The target is a bacterial phosphoribosyl-AMP cyclohydrolase, an enzyme of histidine biosynthesis. The site addressed by this 66-residue minibinder centres on a helix and takes in nearby strands and loops. Every structure here is computed, and every outcome comes from comparing predicted interfaces rather than from measurement.

Target sequence: MSEPTSPSTASEKAGPSAGEGPDFNKGGGILPAVAQDAQTGEVLMLAYMNAESYAETLATGRAVYFSRSRKRLWRKGEESGNVQLVREIRIDCDGDAILLKVEQVGGAACHTGHRSCFYRRVTERGLEVMGTPVFDPSQVYGKKGG

Starting binder: SEEIIEEVFDEYGLSKRDRRIVRKELRKYMRRARRNGLIPKNPEFFRQFVAFIVREYLKKKRKAQQ

The two are predicted to dock like this:
């Protein structure tokens, strides 16, 4: 049989394909999502999305995550005003991790007031706090100092 | 907005019945967004939203036929 085959180039051009977005058939329907500062490239936080939170993120242009502990949507910044305006969405090579390039309103992605939730450096002697909060969290959230 | 929805539906070749089901799902998300004070302003993201909902519907339909 002489179908050595040649791959059909037509099938590679098929219209909208399963590879056009995150694959929520993986990860039990919950995928990791990294928020990255669209201007500086700084990684701001890691959270999670399911199909519903991803759909709402697309519909609104604001980051919506899925809280695994509370089992509900988490509309980042909904109460504080410190929303994440989504400028670009990328996925990893397997479609099971999401990168959100965002503009962080209010300057801080972390409820502690730090711009990034990744503000503690792991060292031989323990955790070292890097930088300072851009706002006093007790003045913004009014109750949960951390 | 309606133009974007119809363009995406045409692109995916949706039947009349599929379009009714998907529109119902789209309206659900848009009502949630409006109740929370969110208003979509980016046409590119809106197009992606419509396409995503179509693809999720087609995945579910395909599984139900297996």
């Amino acid at each position: 049989m002489s179908e050595p085959t040649s791959p059909s180039t037509a099938s590679e051009k098929a219209g909208p394909s399963a590879g056009e977005g995150p694959d929520f058939n993986k990860g039990g329907g919950i995928l990791p999502a990294v928020a990255q500062d669209a201007q500086t490239g700084e990684v701001l936080m890691l959270a999670y999305m399911n199909a519903e939170s991803y759909a709402e993120t697309l519909a609104t242009g604001r980051a919506v995550y899925f809280s695994r502990s509370r089992k509900r949507l988490w509309r980042k910044g909904e109460e504080s005003g410190n929303v994440q305006l989504v400028r670009e969405i990328r996925i990893d090579c397997d479609g099971d991790a999401i990168l959100l390039k965002v503009e962080q309103v209010g300057g801080a992605a972390c409820h502690t007031g730090h711009r990034s939730c990744f503000y503690r450096r792991v060292t031989e002697r323990g955790l070292e706090v890097m930088g300072t909060p851009v706002f006093d969290p007790s003045q913004v959230y009014g109750k949960k100092g951390g | 907005s309606e133009e974007i929805i119809e363009e995406v539906f045409d692109e995916y070749g949706l039947s009349k019945r599929d379009r009714r089901i998907v529109r119902k799902e789209l309206r659900k998300y848009m009502r949630r967004a409006r109740r929370n004070g969110l208003i979509p302003k980016n046409p590119e993201f809106f197009r992606q939203f419509v396409a995503f909902i179509v693809r999720e519907y087609l995945k579910k339909k395909r599984k139900a036929q297996q």

## Round 1

Does p.Phe45Trp help or hurt predicted binding? Phe45, in the binder's third helix, rests against target Gly61, Val86 and Arg87.

It hurts badly. The variant cannot be placed reliably on the target, perhaps because tryptophan's double ring is too large for this spot.

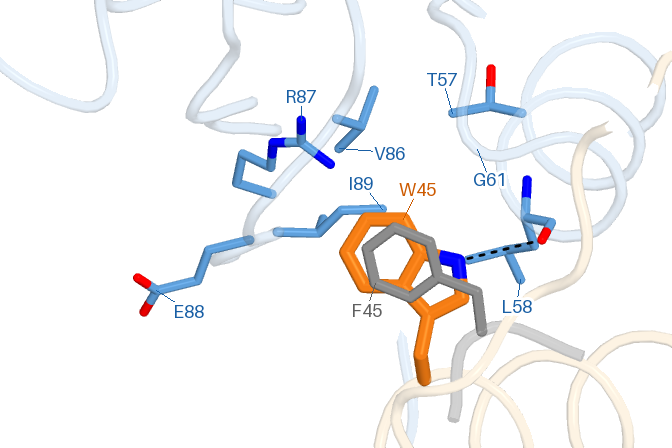
Binder p.Phe45Trp near target Gly61, Val86 and Arg87, with the old side chain gray, the new one orange and target residues blue. Throughout, dashed lines are the polar contacts of just the one model drawn; only those that persist from model to model count as bonds in the text.

## Round 2

Should p.Tyr29Val + p.Phe45Leu leave binding intact or change it? Tyr29, in the binder's second helix, meets target Glu52 and Ala55, while Phe45 covers the target's Val86 patch.

Predicted binding stays about the same, and the pair is not kept. Val29 retains target Ala55, and Leu45 grazes target Leu58, Gly61, Val86 and Ile89. Smaller hydrophobic side chains apparently suffice.

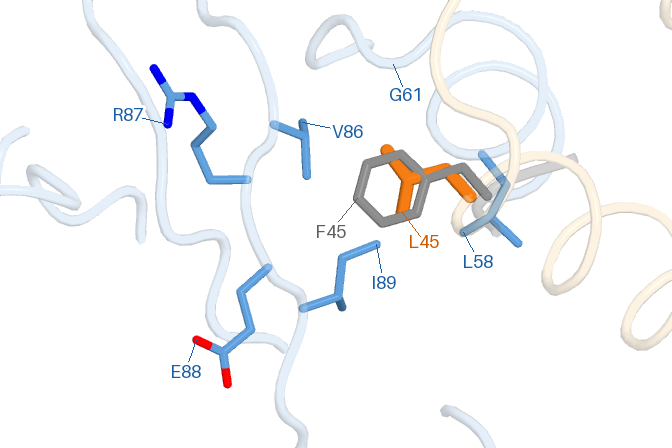
Binder p.Phe45Leu beside target Leu58, Gly61, Val86 and Ile89.

## Round 3

Is p.Pro40Ser bad news for binding? The proline, in a binder loop, only brushes target Ala59 and Thr60.

No, good news: predicted binding rises, and this variant becomes the baseline, the design on which further substitutions are made. Ser40 forms a backbone-to-backbone hydrogen bond with target Ala59 and lies against Thr60. Binder Arg55 also gains a hydrogen bond to the backbone of target Gly19. Serine has the backbone NH that proline lacks, which may explain the gain.

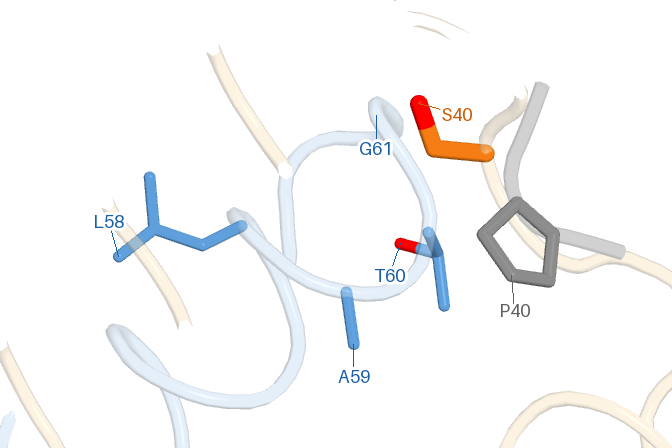
Binder p.Pro40Ser beside target Ala59 and Thr60.

## Round 4

What would you expect p.Phe52Tyr to do to binding strength? Phe52, in the binder's third helix, nestles among target Phe24, Ala51, Tyr54, Ala55 and Leu58.

It is predicted to weaken binding greatly, and no dependable arrangement emerges. The added hydroxyl probably fits poorly in this largely nonpolar pocket.

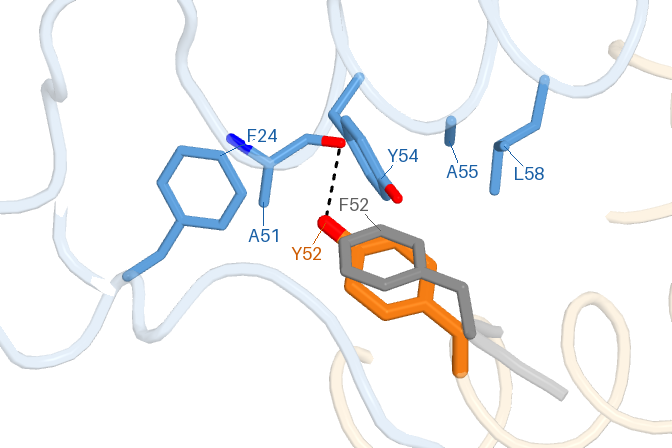
Binder p.Phe52Tyr among target Phe24, Ala51, Tyr54, Ala55 and Leu58.

## Round 5

Does p.Phe49Ile make the binder stickier? Phe49, a helical turn from Phe52, covers target Ala55, Leu58 and Ala59.

No, the modelled binder is far less sticky, and its placement becomes uncertain. Shorter, branched isoleucine may fail to span the surface that the flat ring covers.

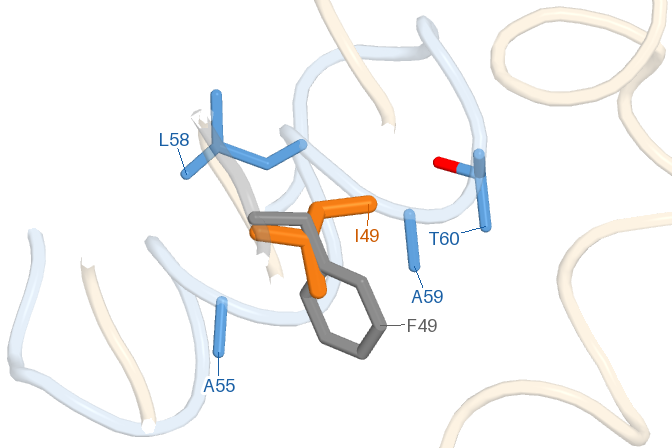
Binder p.Phe49Ile, overlaid on the earlier design's pose, near target Ala55, Leu58 and Ala59.

## Round 6

Does p.Phe45Gln + p.Lys63Arg help or hurt? In this baseline Phe45 leans on target Val86, and Lys63, near the binder's end, skims target Asn25.

The pair hurts predicted binding severely. Gln45 meets target Leu58, which binder Gln48 loses, and Arg63 still only skims Asn25. Binder Arg55 trades target Gly19 for a salt bridge with Glu20. Polarity at position 45 is the likelier cause, though neither substitution is tested alone.

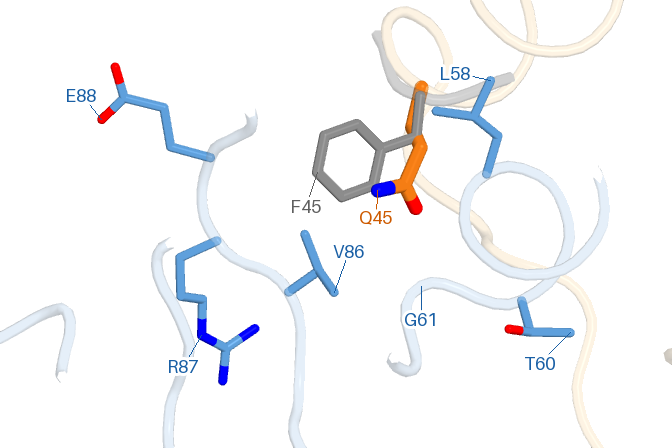
Binder p.Phe45Gln near target Leu58, Gly61 and Val86.

## Round 7

Should binding be expected to change with p.Phe45Glu + p.Glu56Val? Phe45 contacts target Val86, while binder Glu56, on the same helix, just reaches target Ala51.

Yes, it is predicted to change much for the worse, with no trustworthy placement. A charge against a hydrophobic patch is plausibly costly, but the valine's share is unknown.

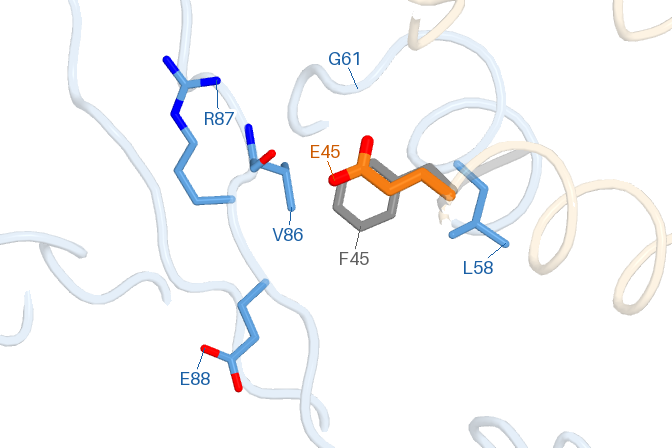
Binder p.Phe45Glu, overlaid on the earlier design's pose, near target Val86, Arg87 and Glu88.

## Round 8

Is p.Asn36Tyr + p.Leu38Gly bad news? In the binder's loop, Asn36 lightly touches target Glu56, Arg75 and Glu78, and Leu38 rests on target Arg62.

No, very good news: predicted binding rises sharply, and both join Ser40 in the baseline. Tyr36 lies against target Arg62, Val64, Arg75 and Glu78 and hydrogen-bonds to the backbone of Lys76. Gly38 grazes target Ala59 and Thr60. Binder Phe49 loses target Ala55, and binder Arg55 loses Gly19. The ring seems to extend the interface while glycine may let the loop accommodate it, but their contributions cannot be separated.

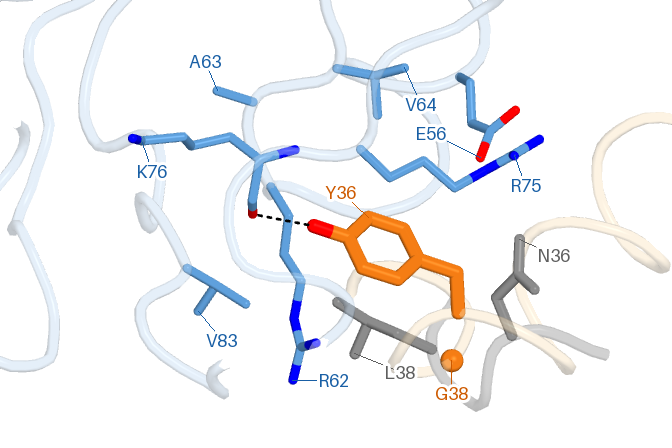
Binder p.Asn36Tyr + p.Leu38Gly with target Arg62, Val64, Arg75 and Lys76.

## Round 9

What, if anything, should p.Phe45Asp + p.Phe52Trp do to binding? Phe45 sits on target Gly61, Val86 and Arg87, and Phe52 fills the pocket beside target Phe24.

They probably weaken it greatly, according to the prediction. The binder shifts, leaving Asp45 in faint contact with target Leu58, while Trp52 loses target Ala51 and reaches Gly21 and Pro22. Charge at 45, bulk at 52 or both could be responsible.

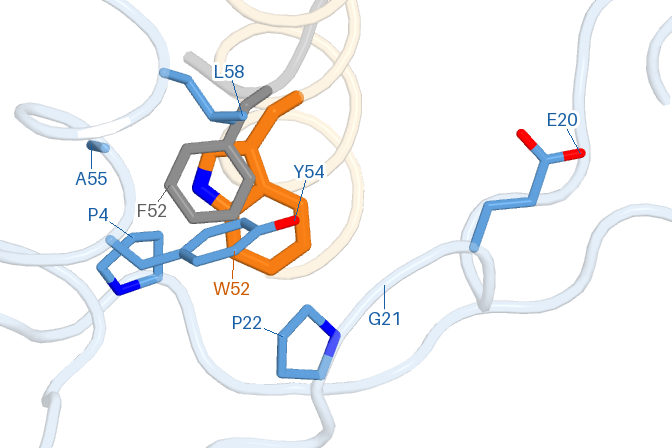
Binder p.Phe52Trp with target Gly21, Pro22, Tyr54, Ala55 and Leu58.

## Round 10

Is the binder stickier with p.Tyr29His + p.Ala33Leu? On its second helix, Tyr29 lies along target Glu52, Ala55 and Glu56, and Ala33 brushes target Ala59 and Thr60.

No, it is predicted to be much less sticky. His29 holds no lasting contact, although Leu33 meets target Glu56 and Thr60. Binder Tyr12 and Tyr36 gain hydrogen bonds, but Arg55 loses one and Phe45 leaves target Arg87. Lost packing at 29 or crowding at 33 may outweigh the gains.

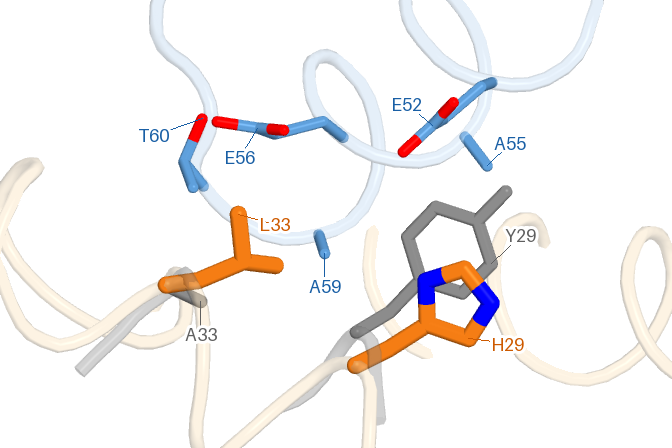
Binder p.Tyr29His + p.Ala33Leu facing target Glu52, Ala55, Glu56 and Thr60.

## Round 11

Does p.Arg55Lys + p.Arg62Lys hurt or help? In the binder's third helix, Arg55 touches target Glu20 and hydrogen-bonds to its backbone, while binder Arg62 has no regular target partner.

Neither: computed binding is about equal, and the baseline stands. Lys55 contacts target Gly19 and forms a salt bridge with Glu20, and Lys62 stays free. Binder Tyr12 and Ala51 pick up target Ala18. Either long, positive side chain seems workable at 55.

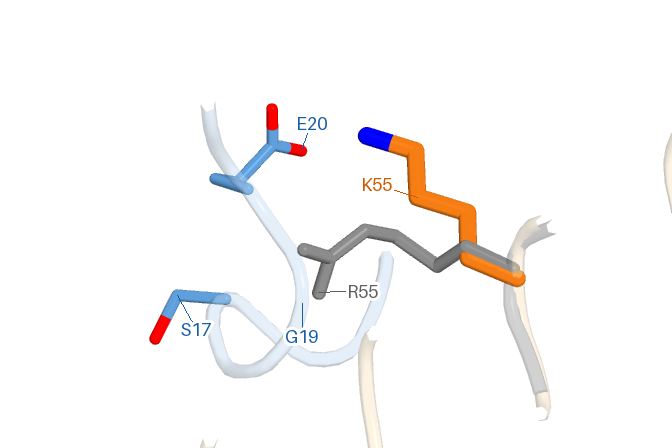
Binder p.Arg55Lys near target Ser17, Gly19 and Glu20.

## Round 12

Would p.Gly38Pro leave binding intact or alter it? This loop glycine makes only glancing contact with target Ala59 and Thr60.

It alters predicted binding for the worse. Pro38 skims target Thr60 and Arg62, binder Tyr36 gains hydrogen bonds to target Arg62 and Ala63, and binder Phe45 loses Arg87. The contacts offer no clear explanation, though the loop may need glycine's flexibility.

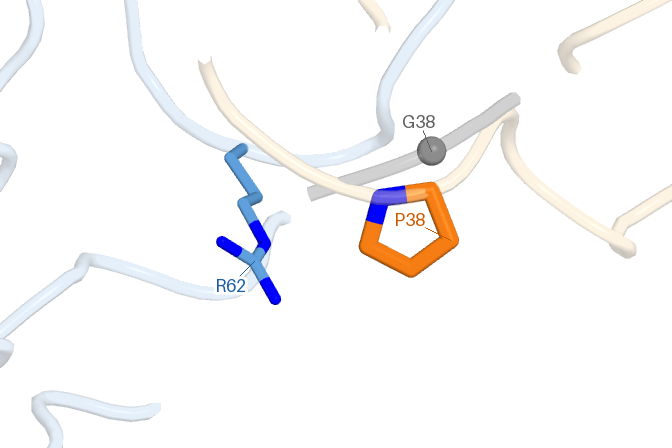
Binder p.Gly38Pro beside target Arg62.

## Round 13

Is p.Tyr29His + p.Gly38Thr bad news for binding? Tyr29 contacts target Glu52, Ala55 and Glu56, and Gly38 grazes target Ala59 and Thr60.

Yes, modelled binding suffers. His29 scarcely reaches target Ala55, and Thr38 adds no partners, although binder Tyr12 and Phe49 gain target Pro16 and Ala55, respectively. A more polar residue at 29, a stiffer loop or both may account for it.

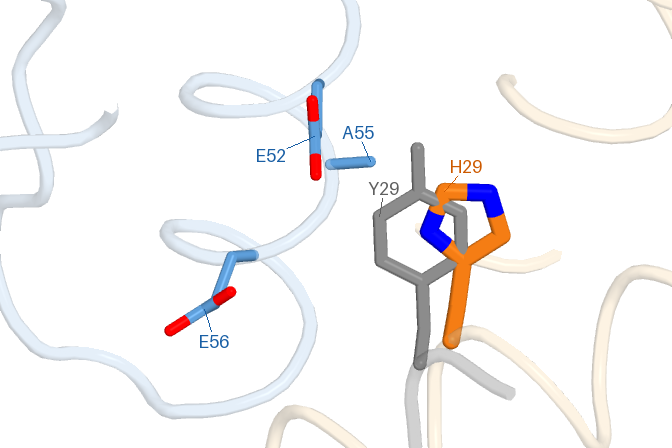
Binder p.Tyr29His facing target Glu52, Ala55 and Glu56.

## Round 14

What might p.Lys61Ala do to binding strength? Lys61, late in the binder's third helix, makes no consistent target contact.

Probably nothing: the prediction hardly moves, and the substitution is not kept. Ala61 is likewise unengaged, suggesting that this position lies outside the interface. Binder Phe45 loses target Arg87 at no evident cost.

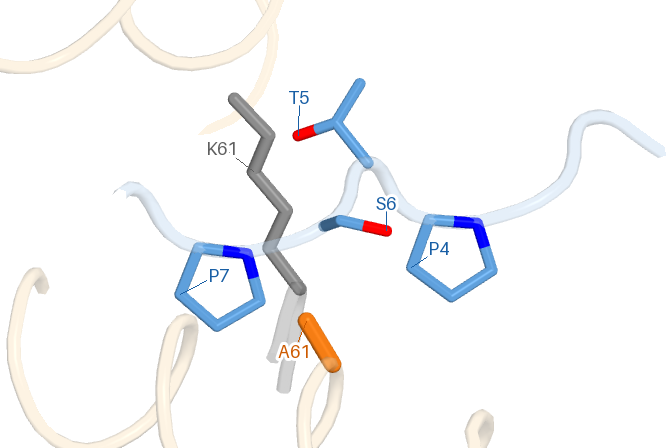
Binder p.Lys61Ala with target Pro4, Thr5, Ser6 and Pro7.

## Round 15

Does p.Ile39Ser make the binder stickier? Ile39, in the loop, only just touches target Ala59.

No, it is predicted to be less sticky. Ser39 brushes target Ala59 and Thr60, and binder Phe45 loses target Gly61. These small changes explain little, but isoleucine may support the loop's own shape.

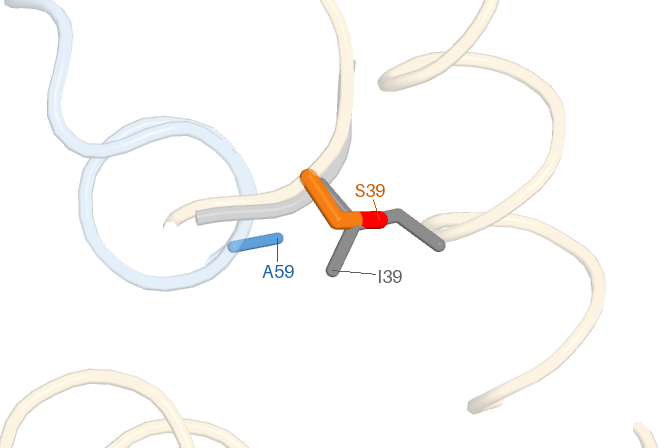
Binder p.Ile39Ser beside target Ala59.

## Round 16

Is binding helped or hurt by p.Tyr29Val + p.Gln48Leu? Tyr29 spans target Glu52, Ala55 and Glu56, and Gln48, in the binder's third helix, leans on target Leu58.

Neither, by prediction, so the baseline stays. Val29 keeps target Ala55, and Leu48 keeps Leu58. Elsewhere, gains and losses appear to balance: binder Phe49 regains target Ala55, for example, while Phe45 loses target Arg87. Nonpolar contact with Ala55 may be most of what position 29 needs.

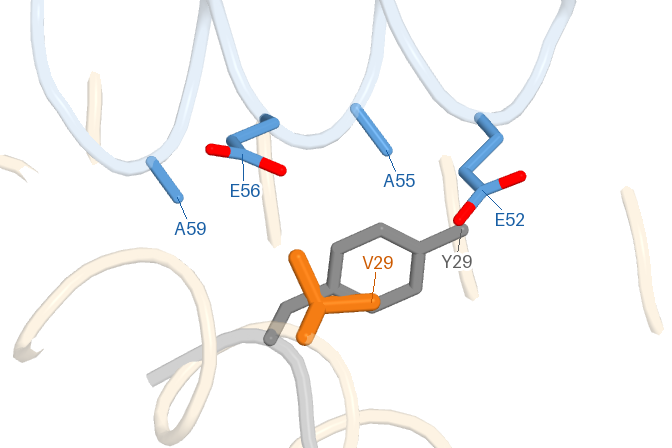
Binder p.Tyr29Val facing target Glu52, Ala55, Glu56 and Ala59.

## Round 17

Should p.Phe45Ala leave binding as it is, or change it? The ring lies on target Gly61, Val86 and Arg87.

It changes predicted binding for the worse. The binder shifts, Ala45 merely grazes target Leu58, and binder Gln48 loses its hold on that residue. A methyl group is probably too small to cover the patch.

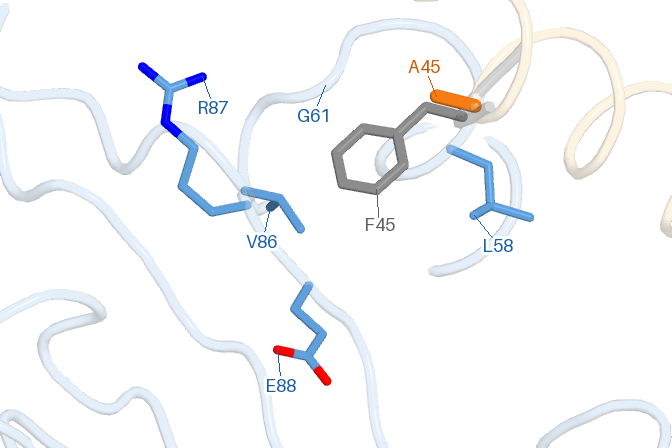
Binder p.Phe45Ala near target Leu58, Gly61, Val86 and Arg87.

## The resulting design

The best design carries p.Asn36Tyr + p.Leu38Gly + p.Pro40Ser and is predicted to bind far better than the start, with a confidently modelled interface.

Final binder: SEEIIEEVFDEYGLSKRDRRIVRKELRKYMRRARRYGGISKNPEFFRQFVAFIVREYLKKKRKAQQ

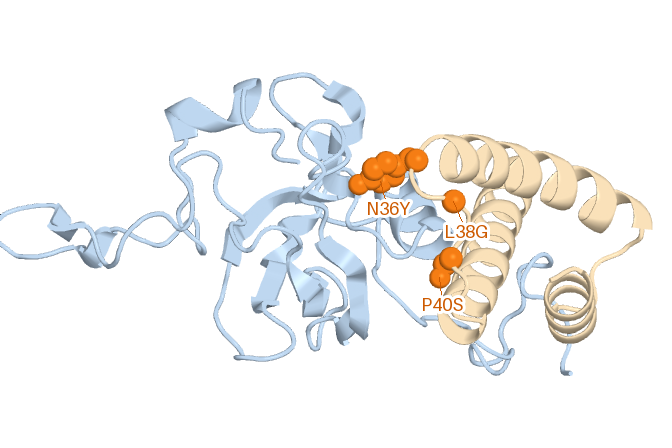
The whole final complex, with the target pale blue, the binder pale orange and side chains that differ from the start as orange spheres.

## What does this target want from a binder?

The predictions favor a hydrophobic face on the binder's third helix, with Phe45 on the target's Val86 patch, Phe49 over target Leu58 and Ala59, and Phe52 in the pocket by target Phe24 and Tyr54. Leucine appears tolerable at 45, whereas tryptophan and alanine fare poorly, as does every pair that places a polar or acidic residue there. Ile49 and Tyr52 are strongly disfavored, and Trp52 is suspect, though tested only in a pair.

In the binder's loop, they favor Tyr36 together with Gly38, isoleucine at 39, and serine at 40, whose backbone can bond to target Ala59. Proline at 38 or 40 and serine at 39 are best avoided, and possibly threonine at 38.

The edges look more forgiving. In the pairs tried, binder position 29 accepts tyrosine or valine, 48 glutamine or leucine, and 55 arginine or lysine near target Glu20, while both His29 variants lose predicted binding. Binder Arg32 forms a salt bridge with target Glu52, but its importance is untested.